# Fitting a nanobody to limonene-1,2-epoxide hydrolase

Let's begin with a tryptophan, its broad ring set on a helix right beside an arginine. It belongs to our target, limonene-1,2-epoxide hydrolase from Actinomycetota, and our binder is a nanobody. Every structure and every binding outcome here is computed, not measured.

The target sequence: MVKPVEIVENFFEVLSSRNLEQILLFFDERSVWQNVPHPPAIGVKGISEMFHTIVHRSSRIQWDIKTASYGVDRAWLERIDRFWIDGVEYAVECNGVFDFDIDNSIIISVRDYVDLGEWRERLTEANL

The starting nanobody: EVQLVESGGGLVQAGGSLRLSCVASGITFGRLFLAWYRQPPGNERDWVATILGKSADYADSVKGRFTVSRDNAKNTLYLQMNSLEPEDTATYYCWDFIDFIWGQGTLVTVSS

Predicted starting complex, target first:
Amino acid sequence: MVKPVEIVENFFEVLSSRNLEQILLFFDERSVWQNVPHPPAIGVKGISEMFHTIVHRSSRIQWDIKTASYGVDRAWLERIDRFWIDGVEYAVECNGVFDFDIDNSIIISVRDYVDLGEWRERLTEANL
Amino acid sequence: EVQLVESGGGLVQAGGSLRLSCVASGITFGRLFLAWYRQPPGNERDWVATILGKSADYADSVKGRFTVSRDNAKNTLYLQMNSLEPEDTATYYCWDFIDFIWGQGTLVTVSS
Repeated sequence: MVKPVEIVENFFEVLSSRNLEQILLFFDERSVWQNVPHPPAIGVKGISEMFHTIVHRSSRIQWDIKTASYGVDRAWLERIDRFWIDGVEYAVECNGVFDFDIDNSIIISVRDYVDLGEWRERLTEANL
Repeated sequence: EVQLVESGGGLVQAGGSLRLSCVASGITFGRLFLAWYRQPPGNERDWVATILGKSADYADSVKGRFTVSRDNAKNTLYLQMNSLEPEDTATYYCWDFIDFIWGQGTLVTVSS
């Protein structure tokens, strides 16, 4: 039986490959991804829109887990989401709750808590 | 909050050109981090173009025909659409990929 930690590790590894088609295999029509408090991205199409720019514009993506807690079908992940655009590293600190359909190895819900104003400021300082 | 207002849509004959604008308001600091999407009638919304940093990126279906640009002083993103085809008929949306906010859209109709 696949465990949440295995799904998380596989997902982060696939994310580092910057292959959007492979990334989307972790989601289905039920899936939602919310950067709280903004409206969620819904389904494979919505999540594709969410990841599109970062995947296509980044030369490297590396999401680092700082601390984690795992339940039966849930993960709490404090992480640093790093990506490199035009040769410049950006880092976004966030904390997220991931819910899984373990039997199908699907991420069905993500709620990320992040300071999006800080993120915008960092991009601006890097002249993007 | 950020608010996005698209304009410049309308009816145009195939082979024609249009320039769309997306004006952002409510941005406290920083640069525009916006992209263009479109939703053809009866279909899902598709990515069209993004400008980030010094370069732009385009969907294959619009490469060479569409050009995205921005004017940060005016908080405006532009989409120059040339050599329009009936398949370009859609509601065009501006999307803020930092705050995840969509504009209301502007309709482009390309007649044959």

Numbering runs sequentially along each chain, without an antibody scheme. The tryptophan is target Trp119, and it shares its helix with Arg120 and Leu123. The site also takes in a helical stretch from Lys45 to Arg57, strand residues such as Ile85 and Tyr90, and His38 on a loop.

Swaps are always in the binder. We compare each variant with the reference, the best design so far.

## p.Leu52Arg

Binder Leu52, in CDR2, rests against target Arg57 and Ile85, and its backbone hydrogen-bonds to that arginine. With this swap, the binder ends up binding far worse in the prediction. No reliable pose emerges. Probably a positive charge is unwelcome between another arginine and a greasy isoleucine.

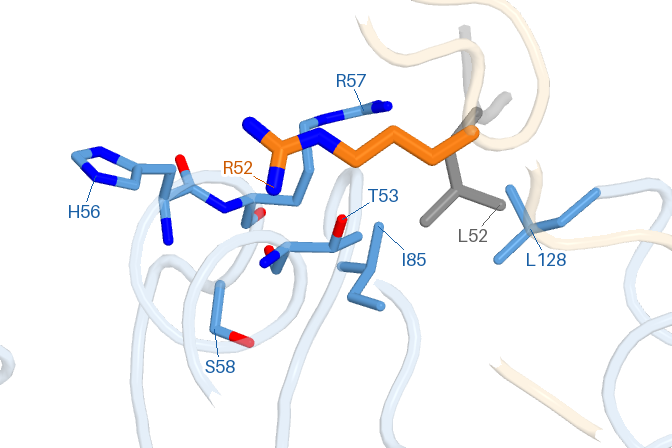
Here is p.Leu52Arg laid onto the reference pose near target Arg57 and Ile85, with the old side chain gray, the new one orange and target residues blue. Only one of the repeated predictions is pictured each time, with dashes for its possible hydrogen bonds; a bond that most other predictions lack is treated as absent in the text.

## p.Gly53His + p.Asp96His

Binder Gly53 grazes target Arg57, Asp86 and Leu128, while Asp96 in CDR3 forms a salt bridge with target Arg120. This variant's predicted grip is far looser than before. Its placement is uncertain. Crowding at the glycine or the loss of an acid could each be responsible.

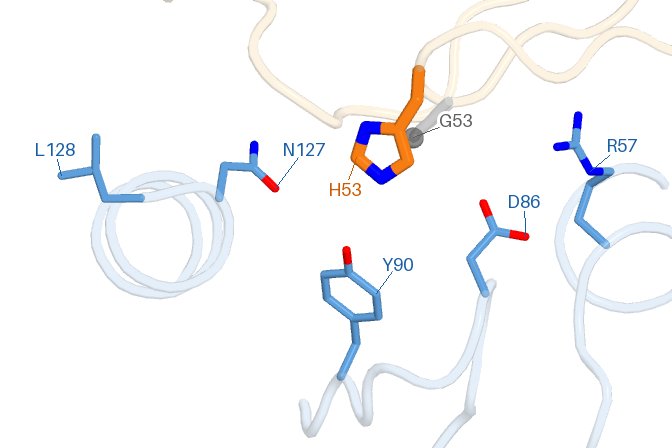
We see p.Gly53His with target Arg57, Asp86 and Leu128.

## p.Ile98Gln

Binder Ile98, in CDR3, lies against target Trp119, Arg120 and Leu123. On this prediction, glutamine would make binding much weaker. There is no trustworthy pose, but a polar amide is probably a poor substitute for hydrocarbon on this largely greasy helix face.

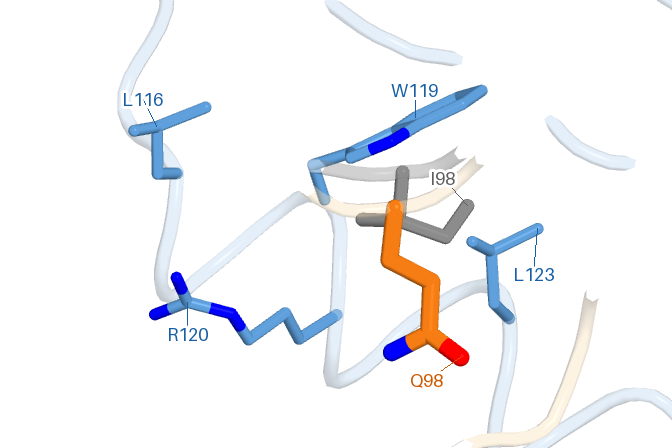
This is p.Ile98Gln beside target Trp119, Arg120 and Leu123.

## p.Asp96Thr + p.Phe97Pro

Binder Asp96 pairs with target Arg120, and Phe97 leans on target Thr53. As for these swaps, the binder is predicted to end up binding far worse. The complex is left undefined. We remove a charge and a ring while constraining the CDR3 backbone, so the cause could be any of these.

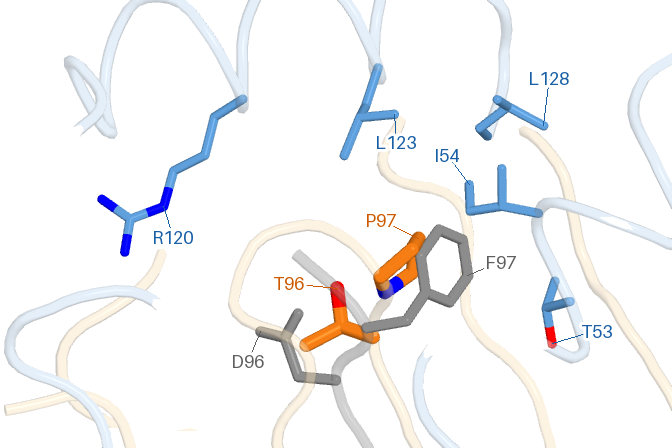
The view shows p.Asp96Thr + p.Phe97Pro with target Thr53, Ile54 and Arg120.

## p.Lys54Gly + p.Phe100Gln

Binder Lys54 just brushes target Asp86, and Phe100 sits against target Asn35 and Met50. The modelled grip is tighter than before, and this variant becomes the reference.

Gly54 makes no lasting contact, and Gln100 only skims the phenylalanine's old partners. But the pose shifts: binder Phe97 gains target Ile54 and Trp119, and binder Phe33 reaches target Ile85. Binder Asp96 loses its salt bridge, and Ile98 stops packing against target Trp119. Smaller side chains may let the binder settle more snugly, though we can't credit either swap alone.

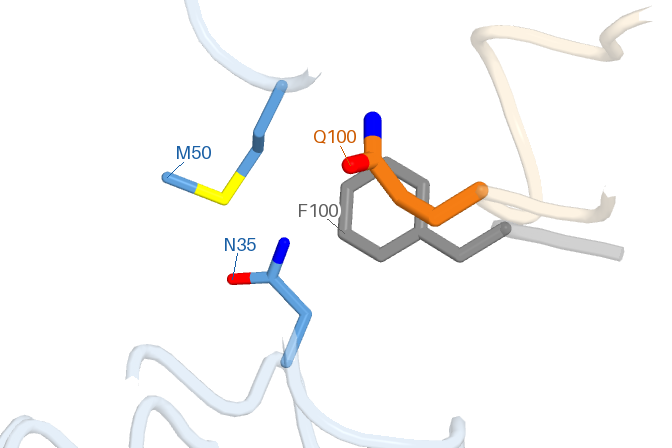
Here p.Phe100Gln appears with target Asn35 and Met50.

## p.Gly30Ser + p.Phe97Ala + p.Ile98Phe

Binder Gly30 grazes target Thr124, and Phe97 covers target Thr53, Ile54 and Trp119. Binder Ile98 contacts target Arg120 and Leu123, with a backbone hydrogen bond to Trp119. On this prediction, the swaps would make binding much weaker. No dependable pose appears. Moving the ring one position along may leave a hollow in one place and crowd the next.

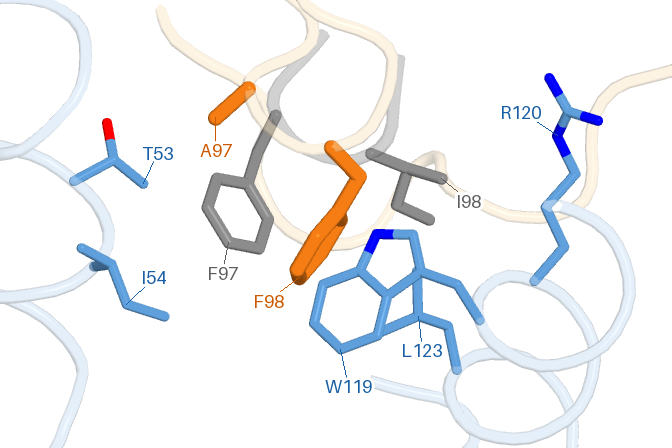
We see p.Phe97Ala + p.Ile98Phe with target Thr53, Trp119 and Leu123.

## p.Thr50Tyr + p.Leu52Phe

Binder Thr50 hardly meets target Arg57, while Leu52 rests on that arginine and target Ile85. Here the binder ends up binding about as well as before in the model, so the reference stays.

Tyr50 hydrogen-bonds to target His52 and Thr53, and lies against both and His56. Phe52 meets target Ile85, Tyr90 and Leu128. These new contacts don't explain the unchanged outcome.

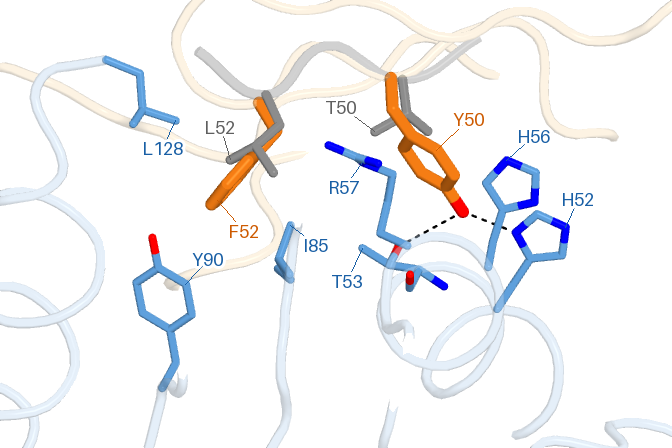
This is p.Thr50Tyr + p.Leu52Phe among target His52, Thr53, His56, Ile85 and Tyr90.

## p.Leu52Gln + p.Asp57Thr

Binder Leu52 touches target Arg57 and Ile85, and binder Asp57 lies against target His56 and hydrogen-bonds to it. The variant's computed grip is far looser. We get no reliable pose. Glutamine likely suits the isoleucine poorly, though removing an acid near target Arg57 may also matter.

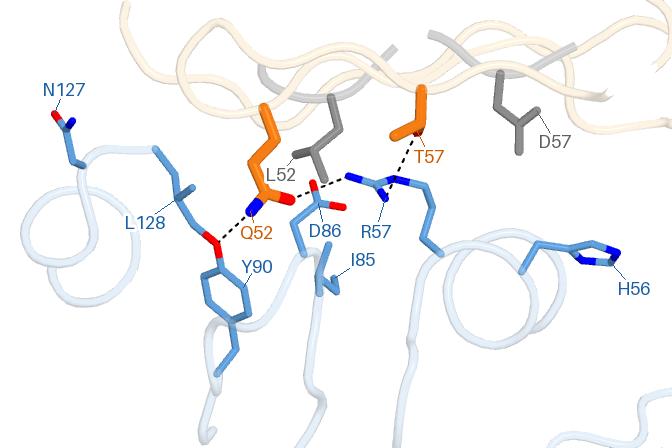
The view shows p.Leu52Gln + p.Asp57Thr with target His56, Arg57 and Ile85.

## p.Phe33Trp + p.Phe97Leu + p.Asp99Asn

Binder Phe33 touches target Ile85, and Phe97 spans target Thr53, Ile54 and Trp119. Binder Asp99 salt-bridges to target Arg120 and rests on target His38, bonding to it through the backbone. On this prediction, binding would be much weaker. The binder finds no clear position. Neutralizing the partner of Arg120 is a plausible cause, but both ring changes are suspects too.

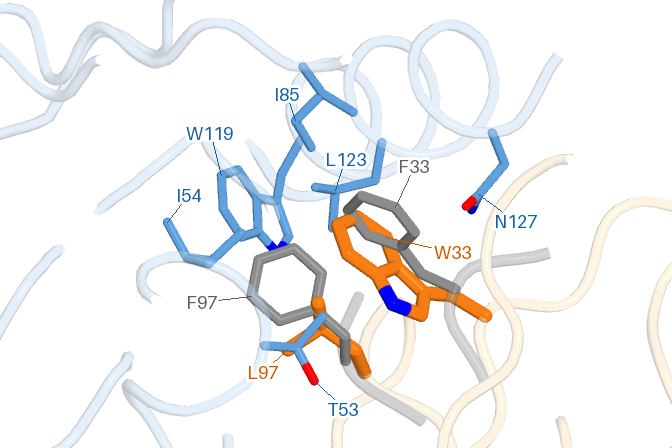
Here are p.Phe33Trp + p.Phe97Leu with target Thr53, Ile85 and Trp119.

## p.Ile98Ala + p.Asp99Glu

Binder Ile98 lies on target Arg120 and Leu123, and Asp99 links target His38 and Arg120. As for this pair, the predicted binding ends up far worse. No pose is convincing. Since glutamate keeps the charge, I suspect the hydrophobic surface lost with alanine, without being able to isolate it.

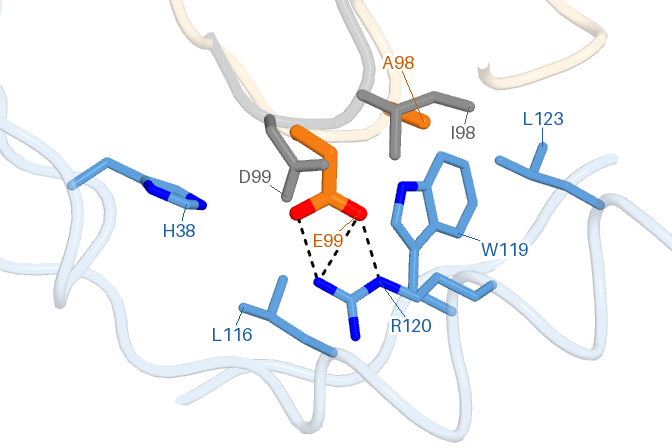
We see p.Ile98Ala + p.Asp99Glu with target His38, Arg120 and Leu123.

## p.Ser55Gln + p.Phe97Ile

Binder Ser55 brushes target Arg57, while Phe97 contacts target Thr53, Ile54 and Trp119. The predicted grip is about as tight as before, and we keep the reference.

Gln55 now lies against target Arg57, but Ile97 retains only target Thr53. The pose shifts, and binder Arg31 hydrogen-bonds to target Arg120, Thr124 and Asn127. Those bonds may offset the lost packing.

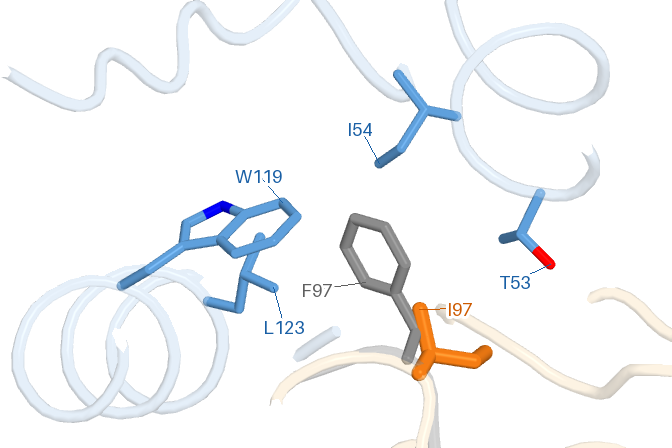
This is p.Phe97Ile with target Thr53, Ile54 and Trp119.

## p.Leu32Tyr

Binder Leu32, in CDR1, makes only glancing contact with target Asn127. On this prediction, tyrosine would make binding weaker. Yet Tyr32 reaches target Arg120, and binder Tyr37 gains a hydrogen bond to the backbone of target Glu49. The contacts leave the decline unexplained.

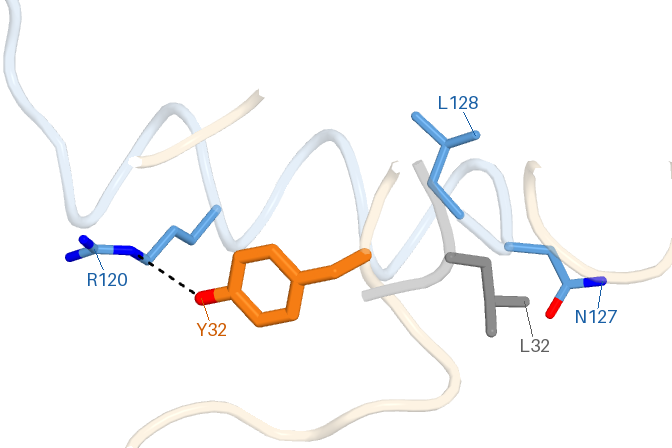
The view shows p.Leu32Tyr with target Arg120, Asn127 and Leu128.

## p.Leu52Phe

Binder Leu52 still sits against target Arg57 and Ile85. With this swap alone, the binder is predicted to end up binding better, and we have a new reference.

Phe52 keeps both partners and adds target Tyr90. Binder Asp57 trades its hydrogen bond to target His56 for a salt bridge with target Arg57. A flat, uncharged ring probably suits this patch of arginine, isoleucine and tyrosine. Looking back, Tyr50 may have masked that benefit.

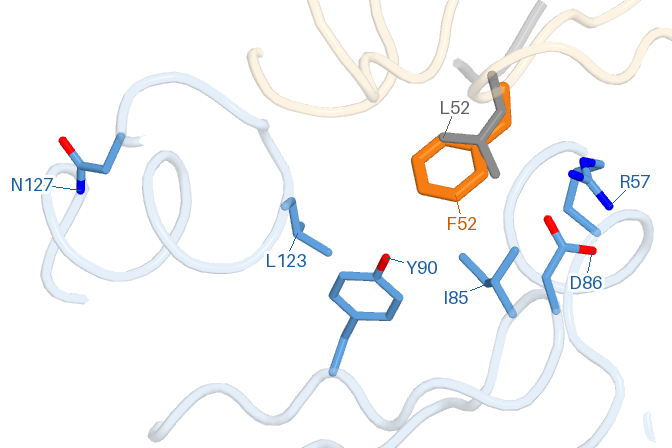
Here p.Leu52Phe appears with target Arg57, Ile85 and Tyr90.

## p.Thr28Pro + p.Asp99Glu

Binder Thr28 has no persistent target contact, and Asp99 engages target His38 and Arg120. The modelled grip is no tighter or looser to speak of, so neither swap is kept.

Pro28 stays clear of the target. Glu99 preserves the backbone bond to target His38 and the salt bridge, while its packing moves to target Arg120. Either acid seems able to serve here.

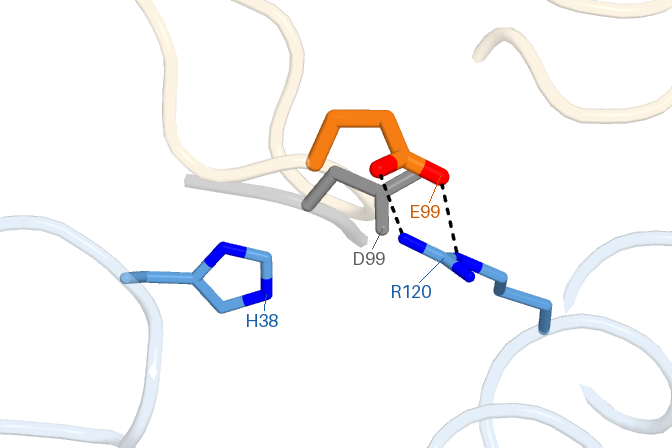
We see p.Asp99Glu with target His38 and Arg120.

## p.Arg31Ser + p.Phe52Ile + p.Asp57Asn

Binder Arg31 skims target Leu123 and Thr124, and Phe52 covers target Arg57, Ile85 and Tyr90. Binder Asp57 touches target His56 and salt-bridges to target Arg57. On this prediction, the swaps would make binding much weaker.

Ser31 remains marginal. Ile52 meets target Arg57 and Leu128 but misses Ile85 and Tyr90, and Asn57 touches the arginine without a charge to pair. Binder Phe97 also loses target Trp119. These losses probably add up.

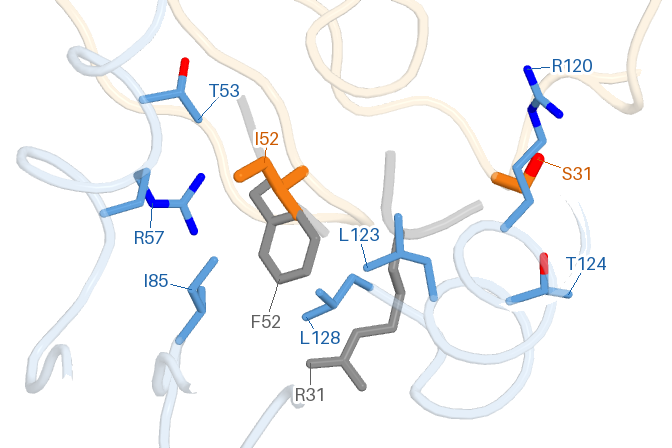
This is p.Arg31Ser + p.Phe52Ile with target Arg57, Ile85, Leu123 and Thr124.

## p.Phe33His + p.Leu34Pro + p.Asp99Glu

Binder Phe33 rests on target Thr53, Arg57 and Ile85, Leu34 has no stable target contact, and Asp99 holds target His38 and Arg120. As for this combination, the binder ends up binding better in the model, and it becomes the reference.

His33 lies against target Leu123 and hydrogen-bonds to its backbone, which a phenylalanine ring cannot do. Pro34 stays off the target, and Glu99 keeps the salt bridge. Binder Phe97 gains target Phe83 and Leu123, while Gln100 hydrogen-bonds to target Asn35. Glu99 brought no gain alongside Pro28, so I suspect the CDR1 swaps, though neither is tested alone.

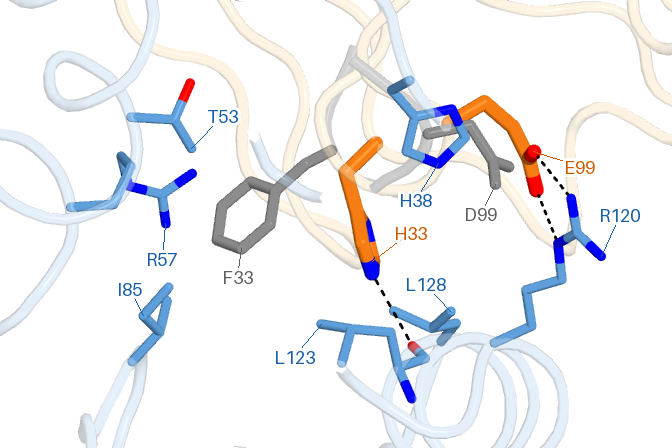
The view shows p.Phe33His + p.Asp99Glu with target His38, Arg120 and Leu123.

## p.Phe52Arg + p.Phe97Val + p.Ile98Lys

Binder Phe52 now touches target Thr53, Arg57, Ile85, Tyr90 and Leu123. Binder Phe97 nestles among target Thr53, Ile54, Phe83, Trp119 and Leu123, and Ile98 lies on target Arg120 and Leu123. The predicted grip is far looser than before. No credible pose remains. Likely we have stripped away hydrophobic packing while bringing positive charges up to the target's arginines.

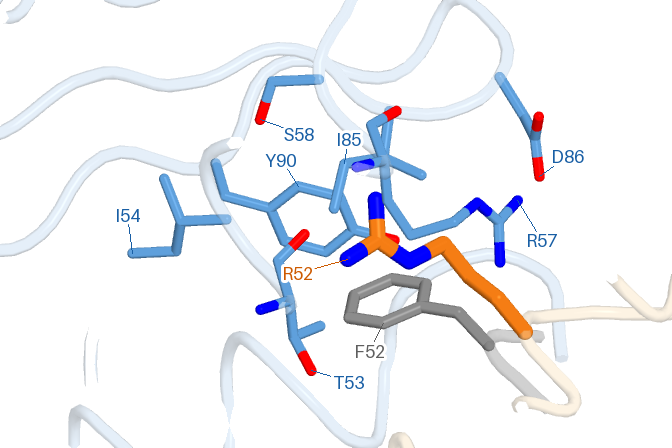
Here p.Phe52Arg is laid onto the reference pose near target Arg57, Ile85 and Tyr90.

## p.Gly53Leu

Binder Gly53 makes no consistent contact with the target. On this prediction, leucine would make binding much weaker.

Leu53 does reach target Ile85, Tyr90 and Leu123. But binder Phe52 loses target Tyr90, Phe97 loses target Phe83, and Ile98 trades its backbone bond to target Trp119 for packing. The added bulk probably displaces better contacts, or the loop may need glycine's flexibility.

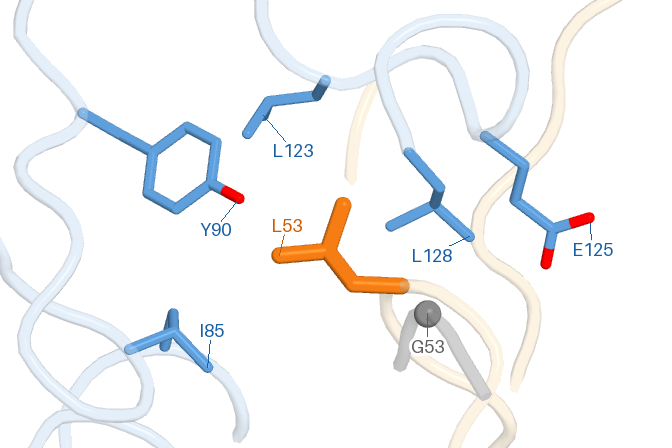
We see p.Gly53Leu with target Ile85, Tyr90 and Leu123.

## What the target wants

Our best design carries p.Phe33His + p.Leu34Pro + p.Leu52Phe + p.Lys54Gly + p.Asp99Glu + p.Phe100Gln. It is predicted to bind far better than the start, with a confidently modelled interface.

Its sequence: EVQLVESGGGLVQAGGSLRLSCVASGITFGRLHPAWYRQPPGNERDWVATIFGGSADYADSVKGRFTVSRDNAKNTLYLQMNSLEPEDTATYYCWDFIEQIWGQGTLVTVSS

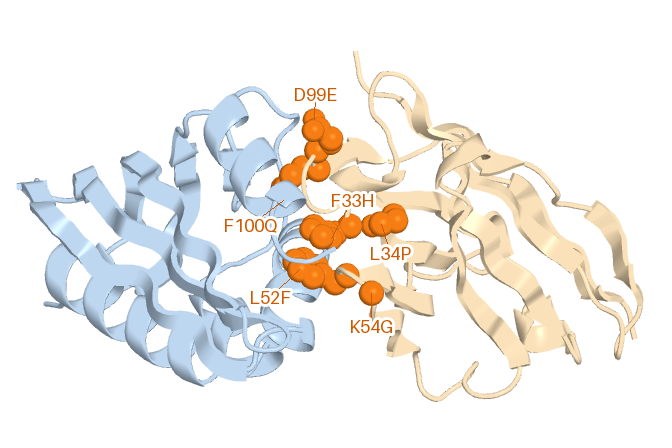
The whole complex shows the target in pale blue, the binder in pale orange and side chains that differ from the start as orange spheres.

The predictions favor a hydrophobic center: binder Phe52 against target Arg57, Ile85 and Tyr90, binder Phe97 among target Ile54, Phe83 and Trp119, and binder Ile98 on target Arg120 and Leu123. Isoleucine at 97 holds level only in a shifted pose, with another swap alongside.

Around that center, they favor an acid at binder position 99 for target Arg120. Binder His33 and Gln100 offer hydrogen bonds to target Leu123 and Asn35, though each arrives with other swaps. The binder's framework completes the interface, with Tyr37, Arg45 and Trp102 at target Glu49, and Trp47 on target His52 and His56.

The predictions argue against positive or polar side chains at binder positions 52 and 98, against replacing Gly53 with something bulky, and against tyrosine at 32. On this target, an added contact appears worthwhile mainly when the central packing survives it.